# An antibody Fv against Veg protein, one candidate at a time

The antibody covered a patch of the Veg protein from Tissierellia centred on a loop bearing two phenylalanines, a threonine and a serine. Strands with acidic and β-branched side chains flanked this loop, and a helix presented lysines at the edge of the site.

Target sequence: MNTKEKLAMIKKVLGNNIGRKVSLTIRRSKEEYVEIKGVIEDVFTSFFTVEVETEEQKKRTVSYSYFDVLTSQVSLKAS

Starting Fv: VH: QITLKESGPTLVKPTQTLTLTCTFSGFSFSTHGLTISWIRQPPGKALEWLAVIVSKGVTLNNPSLKSRLTVTKDTSKNQVVLTMTNMDPVDTATYYCARGGVGDALDYWGQGTLVTVSS VL: DIQMTQSPSSLSTSVGDRVTITCRASQGIDDDLAWYQQKPGKAPKLLIYEATNLQSGVASRFSGSGSGTDFTFTISSLQPEDVATYFCQQLYLIPYTFGQGTKLEIK

Predicted complex (target, then binder):
Amino acid sequence: MNTKEKLAMIKKVLGNNIGRKVSLTIRRSKEEYVEIKGVIEDVFTSFFTVEVETEEQKKRTVSYSYFDVLTSQVSLKAS
Amino acid sequence: QITLKESGPTLVKPTQTLTLTCTFSGFSFSTHGLTISWIRQPPGKALEWLAVIVSKGVTLNNPSLKSRLTVTKDTSKNQVVLTMTNMDPVDTATYYCARGGVGDALDYWGQGTLVTVSS
Amino acid sequence: DIQMTQSPSSLSTSVGDRVTITCRASQGIDDDLAWYQQKPGKAPKLLIYEATNLQSGVASRFSGSGSGTDFTFTISSLQPEDVATYFCQQLYLIPYTFGQGTKLEIK
Repeated sequence: MNTKEKLAMIKKVLGNNIGRKVSLTIRRSKEEYVEIKGVIEDVFTSFFTVEVETEEQKKRTVSYSYFDVLTSQVSLKAS
Repeated sequence: QITLKESGPTLVKPTQTLTLTCTFSGFSFSTHGLTISWIRQPPGKALEWLAVIVSKGVTLNNPSLKSRLTVTKDTSKNQVVLTMTNMDPVDTATYYCARGGVGDALDYWGQGTLVTVSS
Repeated sequence: DIQMTQSPSSLSTSVGDRVTITCRASQGIDDDLAWYQQKPGKAPKLLIYEATNLQSGVASRFSGSGSGTDFTFTISSLQPEDVATYFCQQLYLIPYTFGQGTKLEIK
């Protein structure tokens, strides 16, 4: 699959899982990552949103591009 | 009836900060898939998309202006606020707020407000 | 950024004529394209979303076609009230860029 087809698939999968609890792995560097829990909130043409819990037990919404998922700058797994 | 309306100053001096308020009615901003965007149009020129906000407060700004733009919301007042720092005469434009609907297309627009930046 | 190039820049034609305006994206944008009408001193009005879908309340003489990079907007029979500037906008990648516009006039 080419890049365009992969991005379309990522968008479709995320759109089909709105409301689902996920574990996000966010790449900080070549060998460093942070793992956080969240819920897929909404999907738009160029980005999607996730509701995450901070260390202070506050919830907030963050956004990522579909390209961020394609390049593994962020990875999402069902939890 | 869905409406949006821009309000704020019409004359701003160079280096000042512009604050514009979009007041909307006739829809629930909490509905999935809806956005509010800010767009500007210099006199006689093309439209320029500035920023978008979703109901939960996430914003995305035009990269060419990202450090100058802040978009916030007040859901209890049906308002979205644009703040734009360090205004310059080249920022003279009509500023619009608009709702993004299906396909993120801007299906309802405010009437616009002309902001003039001059000494 | 994705550049949107409209053609022609201006057009003068007669009531009842078929009008065709094109928009070309600098890269593929699927069907993430909208068409707007803007009359002088007024806000833009959405006509077409997702390249081909007519917005509710918009006259059926307006239509859109295309996908990928090449898009066409058509007025099947020009009416006097259609005098305006028409813009495309891509909604595929931020910033959501607009075309430069096509000014439509009646002879």

The prefixes H: and L: mark the binder's heavy and light chains, and unprefixed residues belong to the target. Numbering runs sequentially along each chain and follows no antibody scheme. Every structure and every effect on binding described here was computed by prediction, and none was measured.

In the starting model, CDR-H1 met Asp42 and Phe44, while CDR-H2 lay across Phe44, Phe47 and the neighbouring strands. CDR-H3 and CDR-L3 converged on Thr45, and CDR-L1 reached Lys4. Each candidate was compared with the incumbent, the best design up to that point.

## The central loop and Asp42

The first candidate carried H:T59V/L:L93R. H:Thr59 in CDR-H2 had made no consistent contact with the target, and L:Leu93 in CDR-L3 had only grazed Ser46. The pair came out far behind in the prediction and was dropped. The Fv could not be placed reliably, and such sparse original contacts did not explain why.

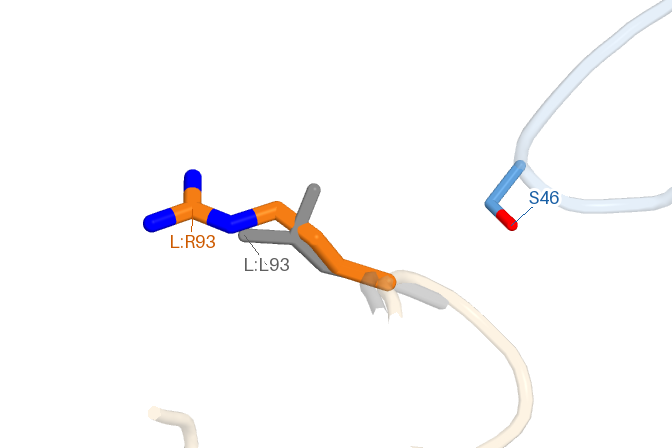
L:L93R is shown near the target's Ser46, with the old side chain gray, the new one orange and target residues blue, as in all close-ups. Throughout, dashed lines are the polar contacts of just the one model drawn; only those that persist from model to model count as bonds in the text.

H:T35S/H:T59V/L:L93R repeated that pair and also replaced H:Thr35, which had rested against Phe44. This combination was predicted to stabilize the complex and became the incumbent. H:Ser35 only brushed Phe44, H:Val59 stayed clear of the target, and L:Arg93 grazed Ser46. Elsewhere, L:Asp30 gained packing against Lys4. Only the serine separated this candidate from the previous one, so it made the difference in this background. Losing a methyl group may have given the Fv room to settle around the phenyl ring.

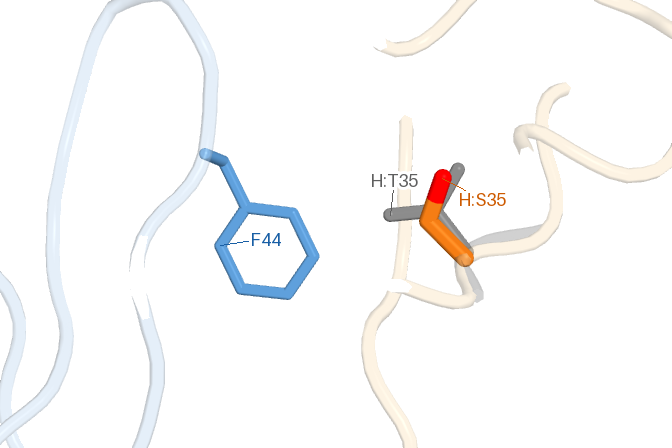
H:T35S is shown beside the target's Phe44.

H:H32L replaced a CDR-H1 histidine that lay against Asp42 and hydrogen-bonded to the backbone of Glu41. The prediction put it far behind the incumbent. No dependable binding geometry emerged. Leucine offers similar bulk but has no side-chain hydrogen-bonding groups, which probably made it a poor partner for this acidic strand.

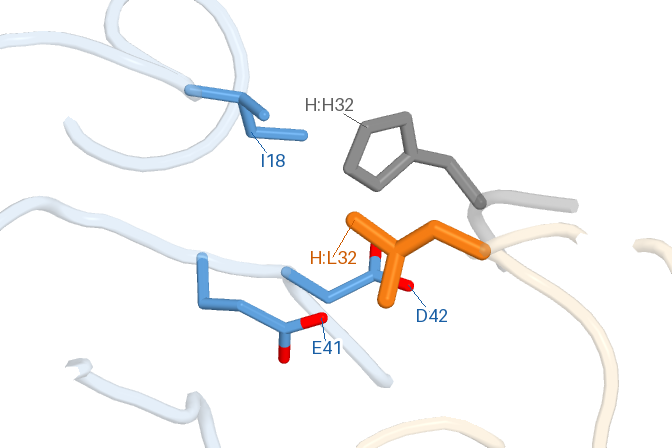
H:H32L is laid onto the earlier design's pose, near the target's Ile18, Glu41 and Asp42.

## The light chain beside Lys11 and Thr45

L:D32Y exchanged a CDR-L1 aspartate that formed a salt bridge with Lys11 and touched Thr45. Predicted stability was essentially unchanged, so the incumbent stayed. The tyrosine leaned against Lys11, and packing between a ring and lysine's long side chain may have roughly repaid the lost contacts.

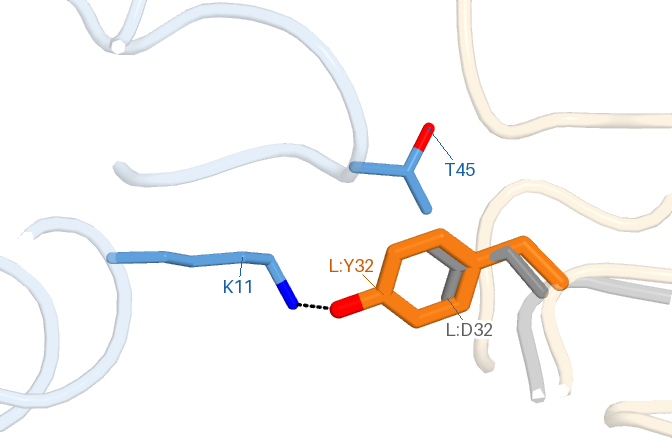
L:D32Y is shown with the target's Lys11 and Thr45.

L:D32Y/L:Y92H combined the same replacement with one at L:Tyr92, which had lightly touched Leu7, Thr45 and Ser46. The pair came out ahead in the prediction, and both replacements were carried forward. L:Tyr32 now rested on Thr45, L:His92 skimmed Lys11, Thr45 and Ser46, and L:Asp30 lost its packing against Lys4. Since L:D32Y alone had been neutral, the gain pointed to the histidine, at least alongside that tyrosine. Its faint contacts offered no clear mechanism.

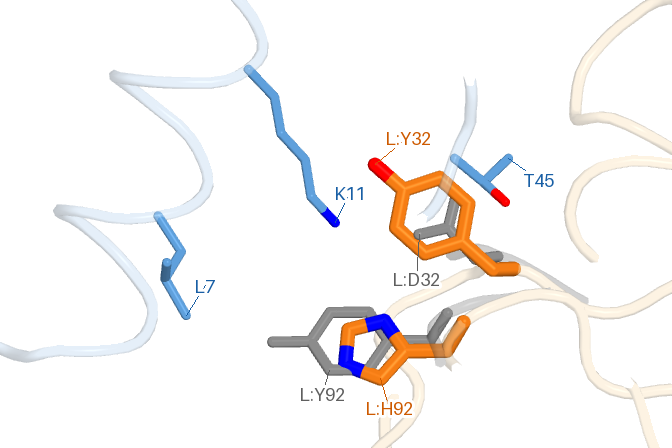
L:D32Y/L:Y92H is shown with the target's Leu7, Lys11 and Thr45.

H:G103I/L:Y32P altered two neighbours of Thr45: H:Gly103 in CDR-H3 had just reached it, and L:Tyr32 had packed against it. Together they were predicted to destabilize the complex severely. The model gave no trustworthy placement. Isoleucine adds bulk where glycine had none, and proline restricts the backbone, so either could have distorted its loop.

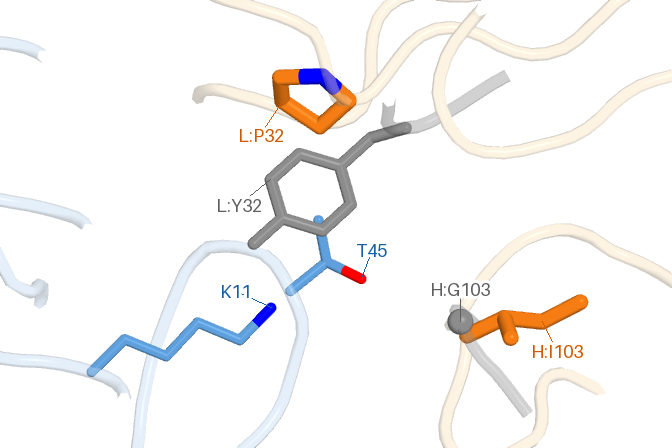
H:G103I/L:Y32P is shown with the target's Lys11 and Thr45.

## The heavy-chain loops and their neighbours

H:H32L/H:D104L/L:Y32L put leucine at three positions. In the incumbent, H:His32 touched Ile18 and Asp42 and hydrogen-bonded to the latter, while L:Tyr32 lay on Thr45. H:Asp104 sat against Phe44 and Thr45, hydrogen-bonding to the threonine's backbone and side chain. This candidate fell far behind in the prediction, with no reliable arrangement of the complex. Lost hydrogen bonds were a plausible cause, but H:H32L had already been costly alone, so little could be learned about the other two positions.

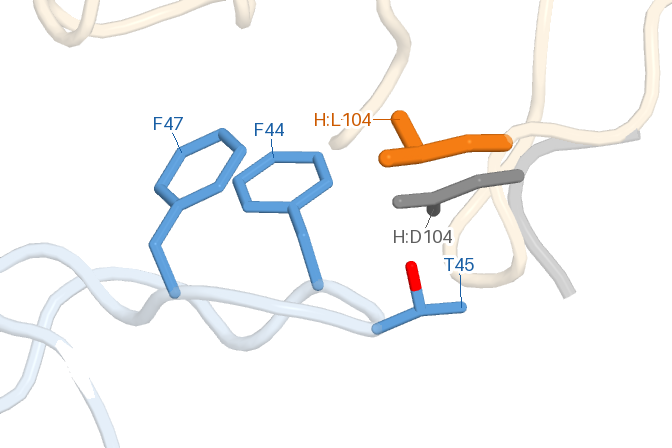
H:D104L is laid onto the earlier design's pose, with the target's Phe44, Thr45 and Phe47.

In H:H32L/H:L34I/H:V58I, the histidine replacement accompanied two conservative ones. H:Leu34 had scarcely reached Phe44, whereas H:Val58 had nestled against Thr49, Thr61 and Val62. Strong destabilization was predicted, and the Fv's position became uncertain. Removing the histidine could have accounted for this, leaving the effects of the isoleucines unresolved.

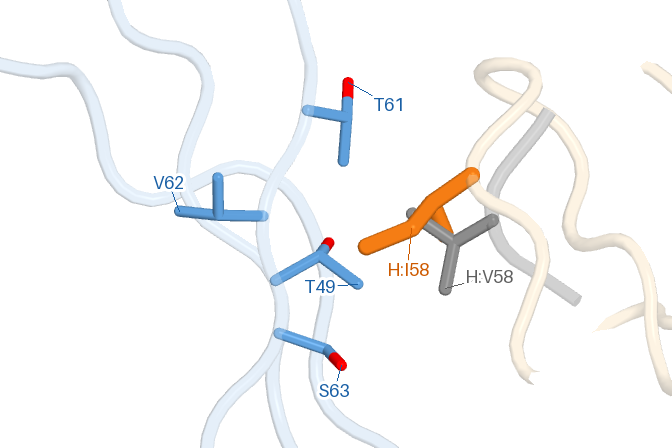
H:V58I is shown with the target's Thr49, Thr61, Val62 and Ser63.

H:V102K changed a CDR-H3 valine that had no persistent contact with the target. It was predicted to stabilize the complex, and this candidate became the incumbent. The lysine found no lasting partner either, so direct contacts did not explain the gain. A charged side chain may simply have suited that part of the loop better than a hydrophobic one.

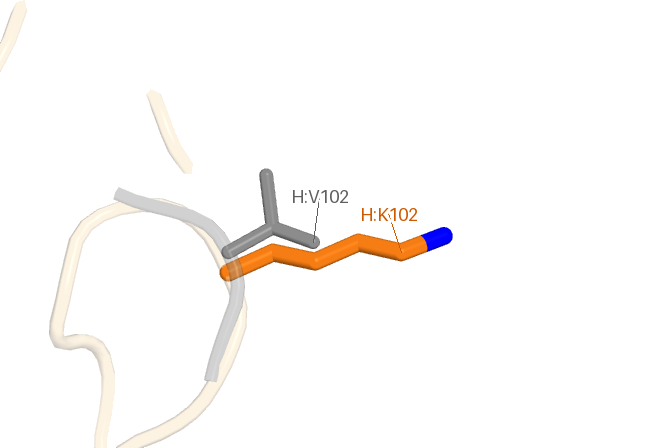
H:V102K is shown with no target residue close enough to be drawn.

## The contacts around Thr45

H:D104R/L:Y32F/L:L91D changed three partners of Thr45. H:Asp104 had hydrogen-bonded to it, as had the backbone of L:Leu91, while L:Tyr32 packed against it and by now also hydrogen-bonded to Lys11. The candidate came out far behind in the prediction and could not be positioned with confidence. Arginine cannot accept hydrogen bonds as aspartate does, making it a likely culprit. The lost tyrosine hydroxyl and the new charge at L:Asp91 could also have contributed.

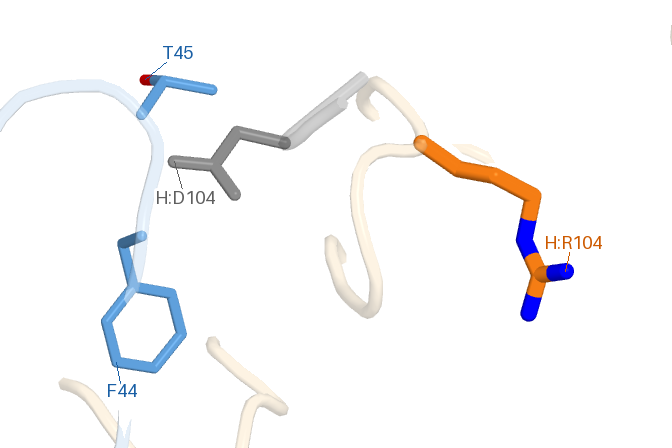
H:D104R is laid onto the earlier design's pose, beside the target's Phe44 and Thr45.

L:Y32D restored the starting aspartate in place of the tyrosine that contacted Lys11 and Thr45. It finished level with the incumbent in the prediction, and the tyrosine was retained. The aspartate still touched Thr45 but lacked the hydrogen bond to Lys11, suggesting that this bond added little. The tie also supported L:Y92H as the source of the earlier paired gain.

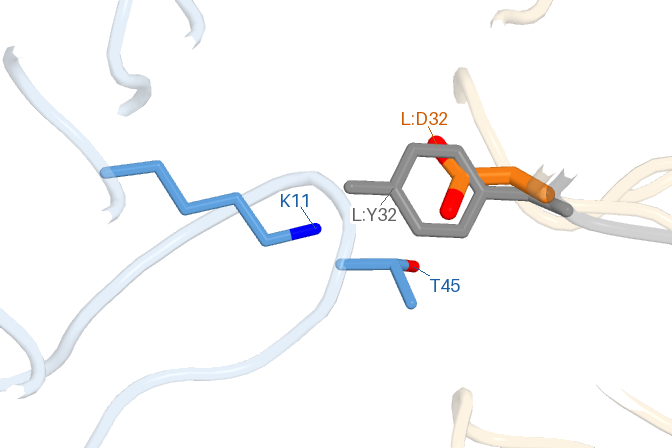
L:Y32D is shown with the target's Lys11 and Thr45.

H:D104G removed the side chain that lay against Phe44 and hydrogen-bonded to Thr45. This single replacement was predicted to destabilize the complex greatly, and no credible binding geometry remained. Here the position was tested on its own. The carboxylate probably anchored CDR-H3 to the target's loop, although glycine's flexibility may have added to the loss.

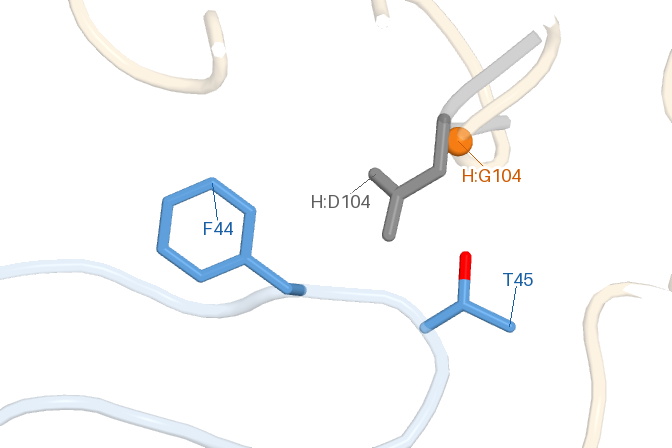
H:D104G is shown beside the target's Phe44 and Thr45.

## The charged flanks of the site

H:G33R/L:Y96L replaced a glycine whose backbone hydrogen-bonded to Asp42 and a tyrosine that both packed against Ser46 and hydrogen-bonded to it. The prediction left this pair far behind. H:Arg33 bonded to the backbone of Val43 and touched Phe44, but the Asp42 bond was gone. L:Leu96 hardly reached Ser46, and H:Val58 lost contact with Thr49. The new contacts apparently failed to repay those lost, though the cost could not be divided between the replacements.

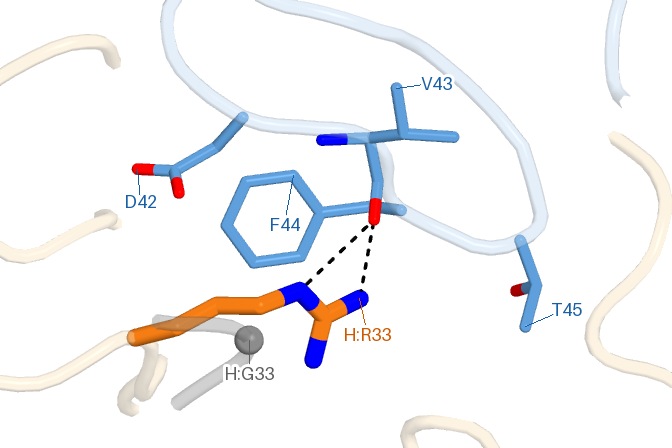
H:G33R is shown with the target's Asp42, Val43, Phe44 and Thr45.

H:G33K changed only that glycine beside Asp42. It was predicted to destabilize the complex. The lysine kept the backbone hydrogen bond to Asp42 and added a bond to the backbone of Val43, so the contacts alone did not account for the result. Glycine may have allowed a backbone shape or close approach that long side chains strained.

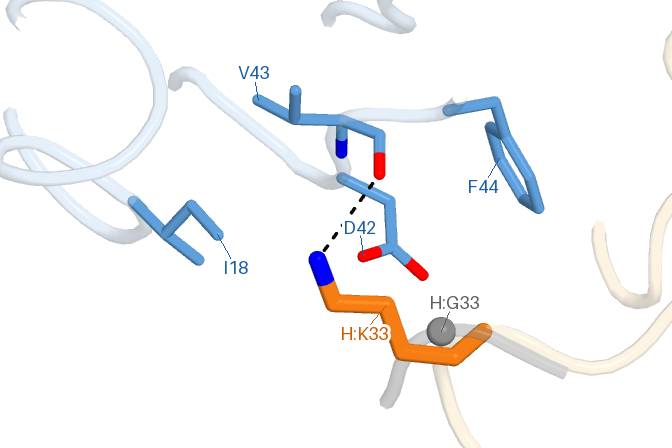
H:G33K is shown with the target's Ile18, Asp42, Val43 and Phe44.

L:Y32R put arginine in place of the tyrosine that bonded to Lys11 and rested on Thr45. This candidate came out behind in the prediction. The arginine brought its positive charge close to Lys11 and no longer packed against Thr45. Repulsion would explain why it fared worse where neutral tyrosine and negative aspartate had been interchangeable.

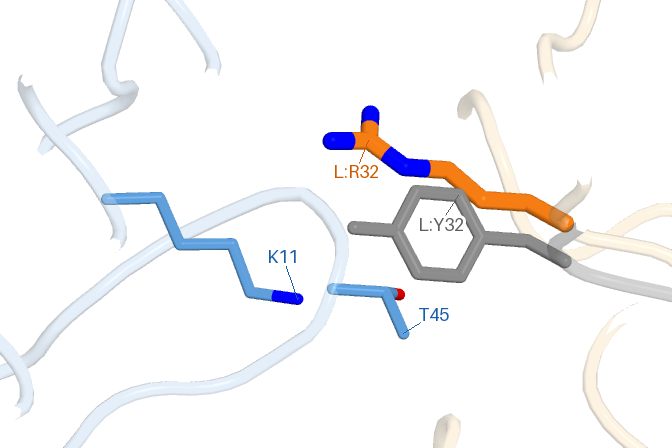
L:Y32R is shown with the target's Lys11 and Thr45.

H:H32N/H:G103Q introduced amides in place of the histidine contacting Ile18 and Asp42 and the glycine brushing Thr45. A large destabilization was predicted, and the binding geometry was unresolved. Asparagine can form hydrogen bonds but may have lacked the ring's reach and packing surface, while glutamine may have crowded CDR-H3. Neither was tested alone.

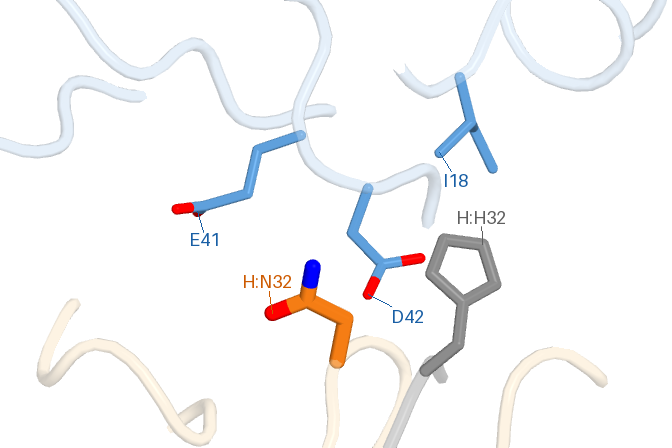
H:H32N is shown with the target's Ile18, Glu41 and Asp42.

H:K56D reversed the charge of a CDR-H2 lysine that lay against Glu41 and Thr61. It came out far behind in the prediction, without a reliable placement on the target. A short, negative side chain probably lost the lysine's packing and was repelled by the acidic patch of Glu41, Asp42 and Glu51.

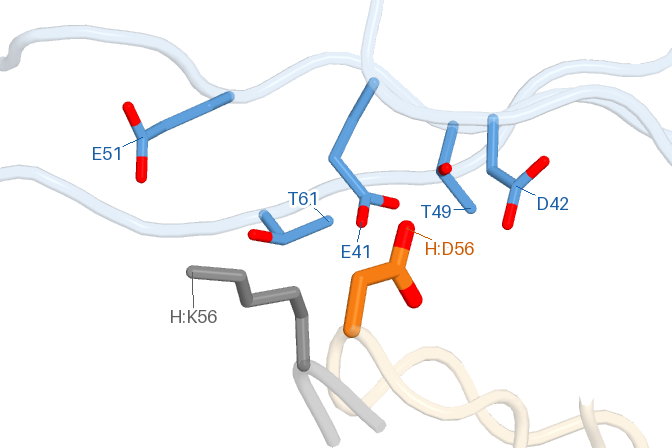
H:K56D is laid onto the earlier design's pose, with the target's Glu41, Asp42, Thr49, Glu51 and Thr61.

## The interface as a whole

The best design of the series carried H:T35S/H:T59V/H:V102K/L:D32Y/L:Y92H/L:L93R. It came out far ahead of the start in the prediction, and its interface was modelled with confidence.

Final Fv: VH: QITLKESGPTLVKPTQTLTLTCTFSGFSFSTHGLSISWIRQPPGKALEWLAVIVSKGVVLNNPSLKSRLTVTKDTSKNQVVLTMTNMDPVDTATYYCARGGKGDALDYWGQGTLVTVSS VL: DIQMTQSPSSLSTSVGDRVTITCRASQGIDDYLAWYQQKPGKAPKLLIYEATNLQSGVASRFSGSGSGTDFTFTISSLQPEDVATYFCQQLHRIPYTFGQGTKLEIK

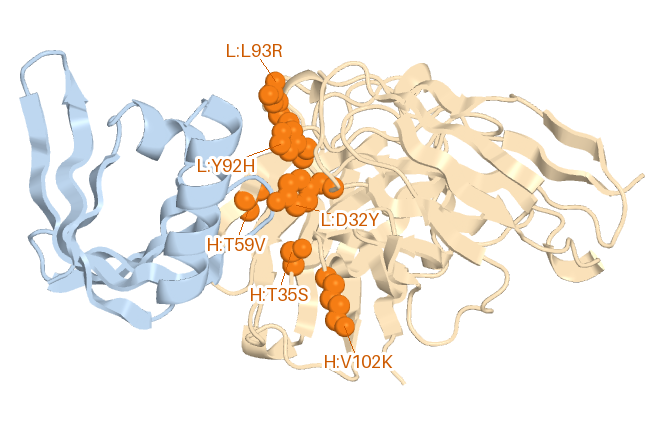
The whole final complex is shown with the target pale blue, the binder pale orange and the side chains that differ from the start as orange spheres.

The predictions favored a binder that met Asp42, Thr45 and Ser46 with hydrogen bonds. Single replacements gave the clearest support to aspartate at H:104 against Thr45, histidine at H:32 and glycine at H:33 beside Asp42, and lysine at H:56 facing the acidic strands. H:Val54, H:Val58 and H:Leu60 supplied hydrophobic cover for Phe44, Phe47 and the adjacent strands. L:Tyr96 bonded to Ser46, the backbone of L:Leu91 to Thr45, and L:Asp30 to Lys4, although none of these six positions was varied alone.

The predicted gains came from positions with little or no direct contact in the final design: a small serine at H:35, histidine at L:92 and lysine at H:102. Position L:32 accepted either tyrosine or aspartate. The predictions disfavored placing like charges beside Lys11 or Glu41, adding a long side chain at H:33, and removing the polar side chains that engaged Asp42 and Thr45.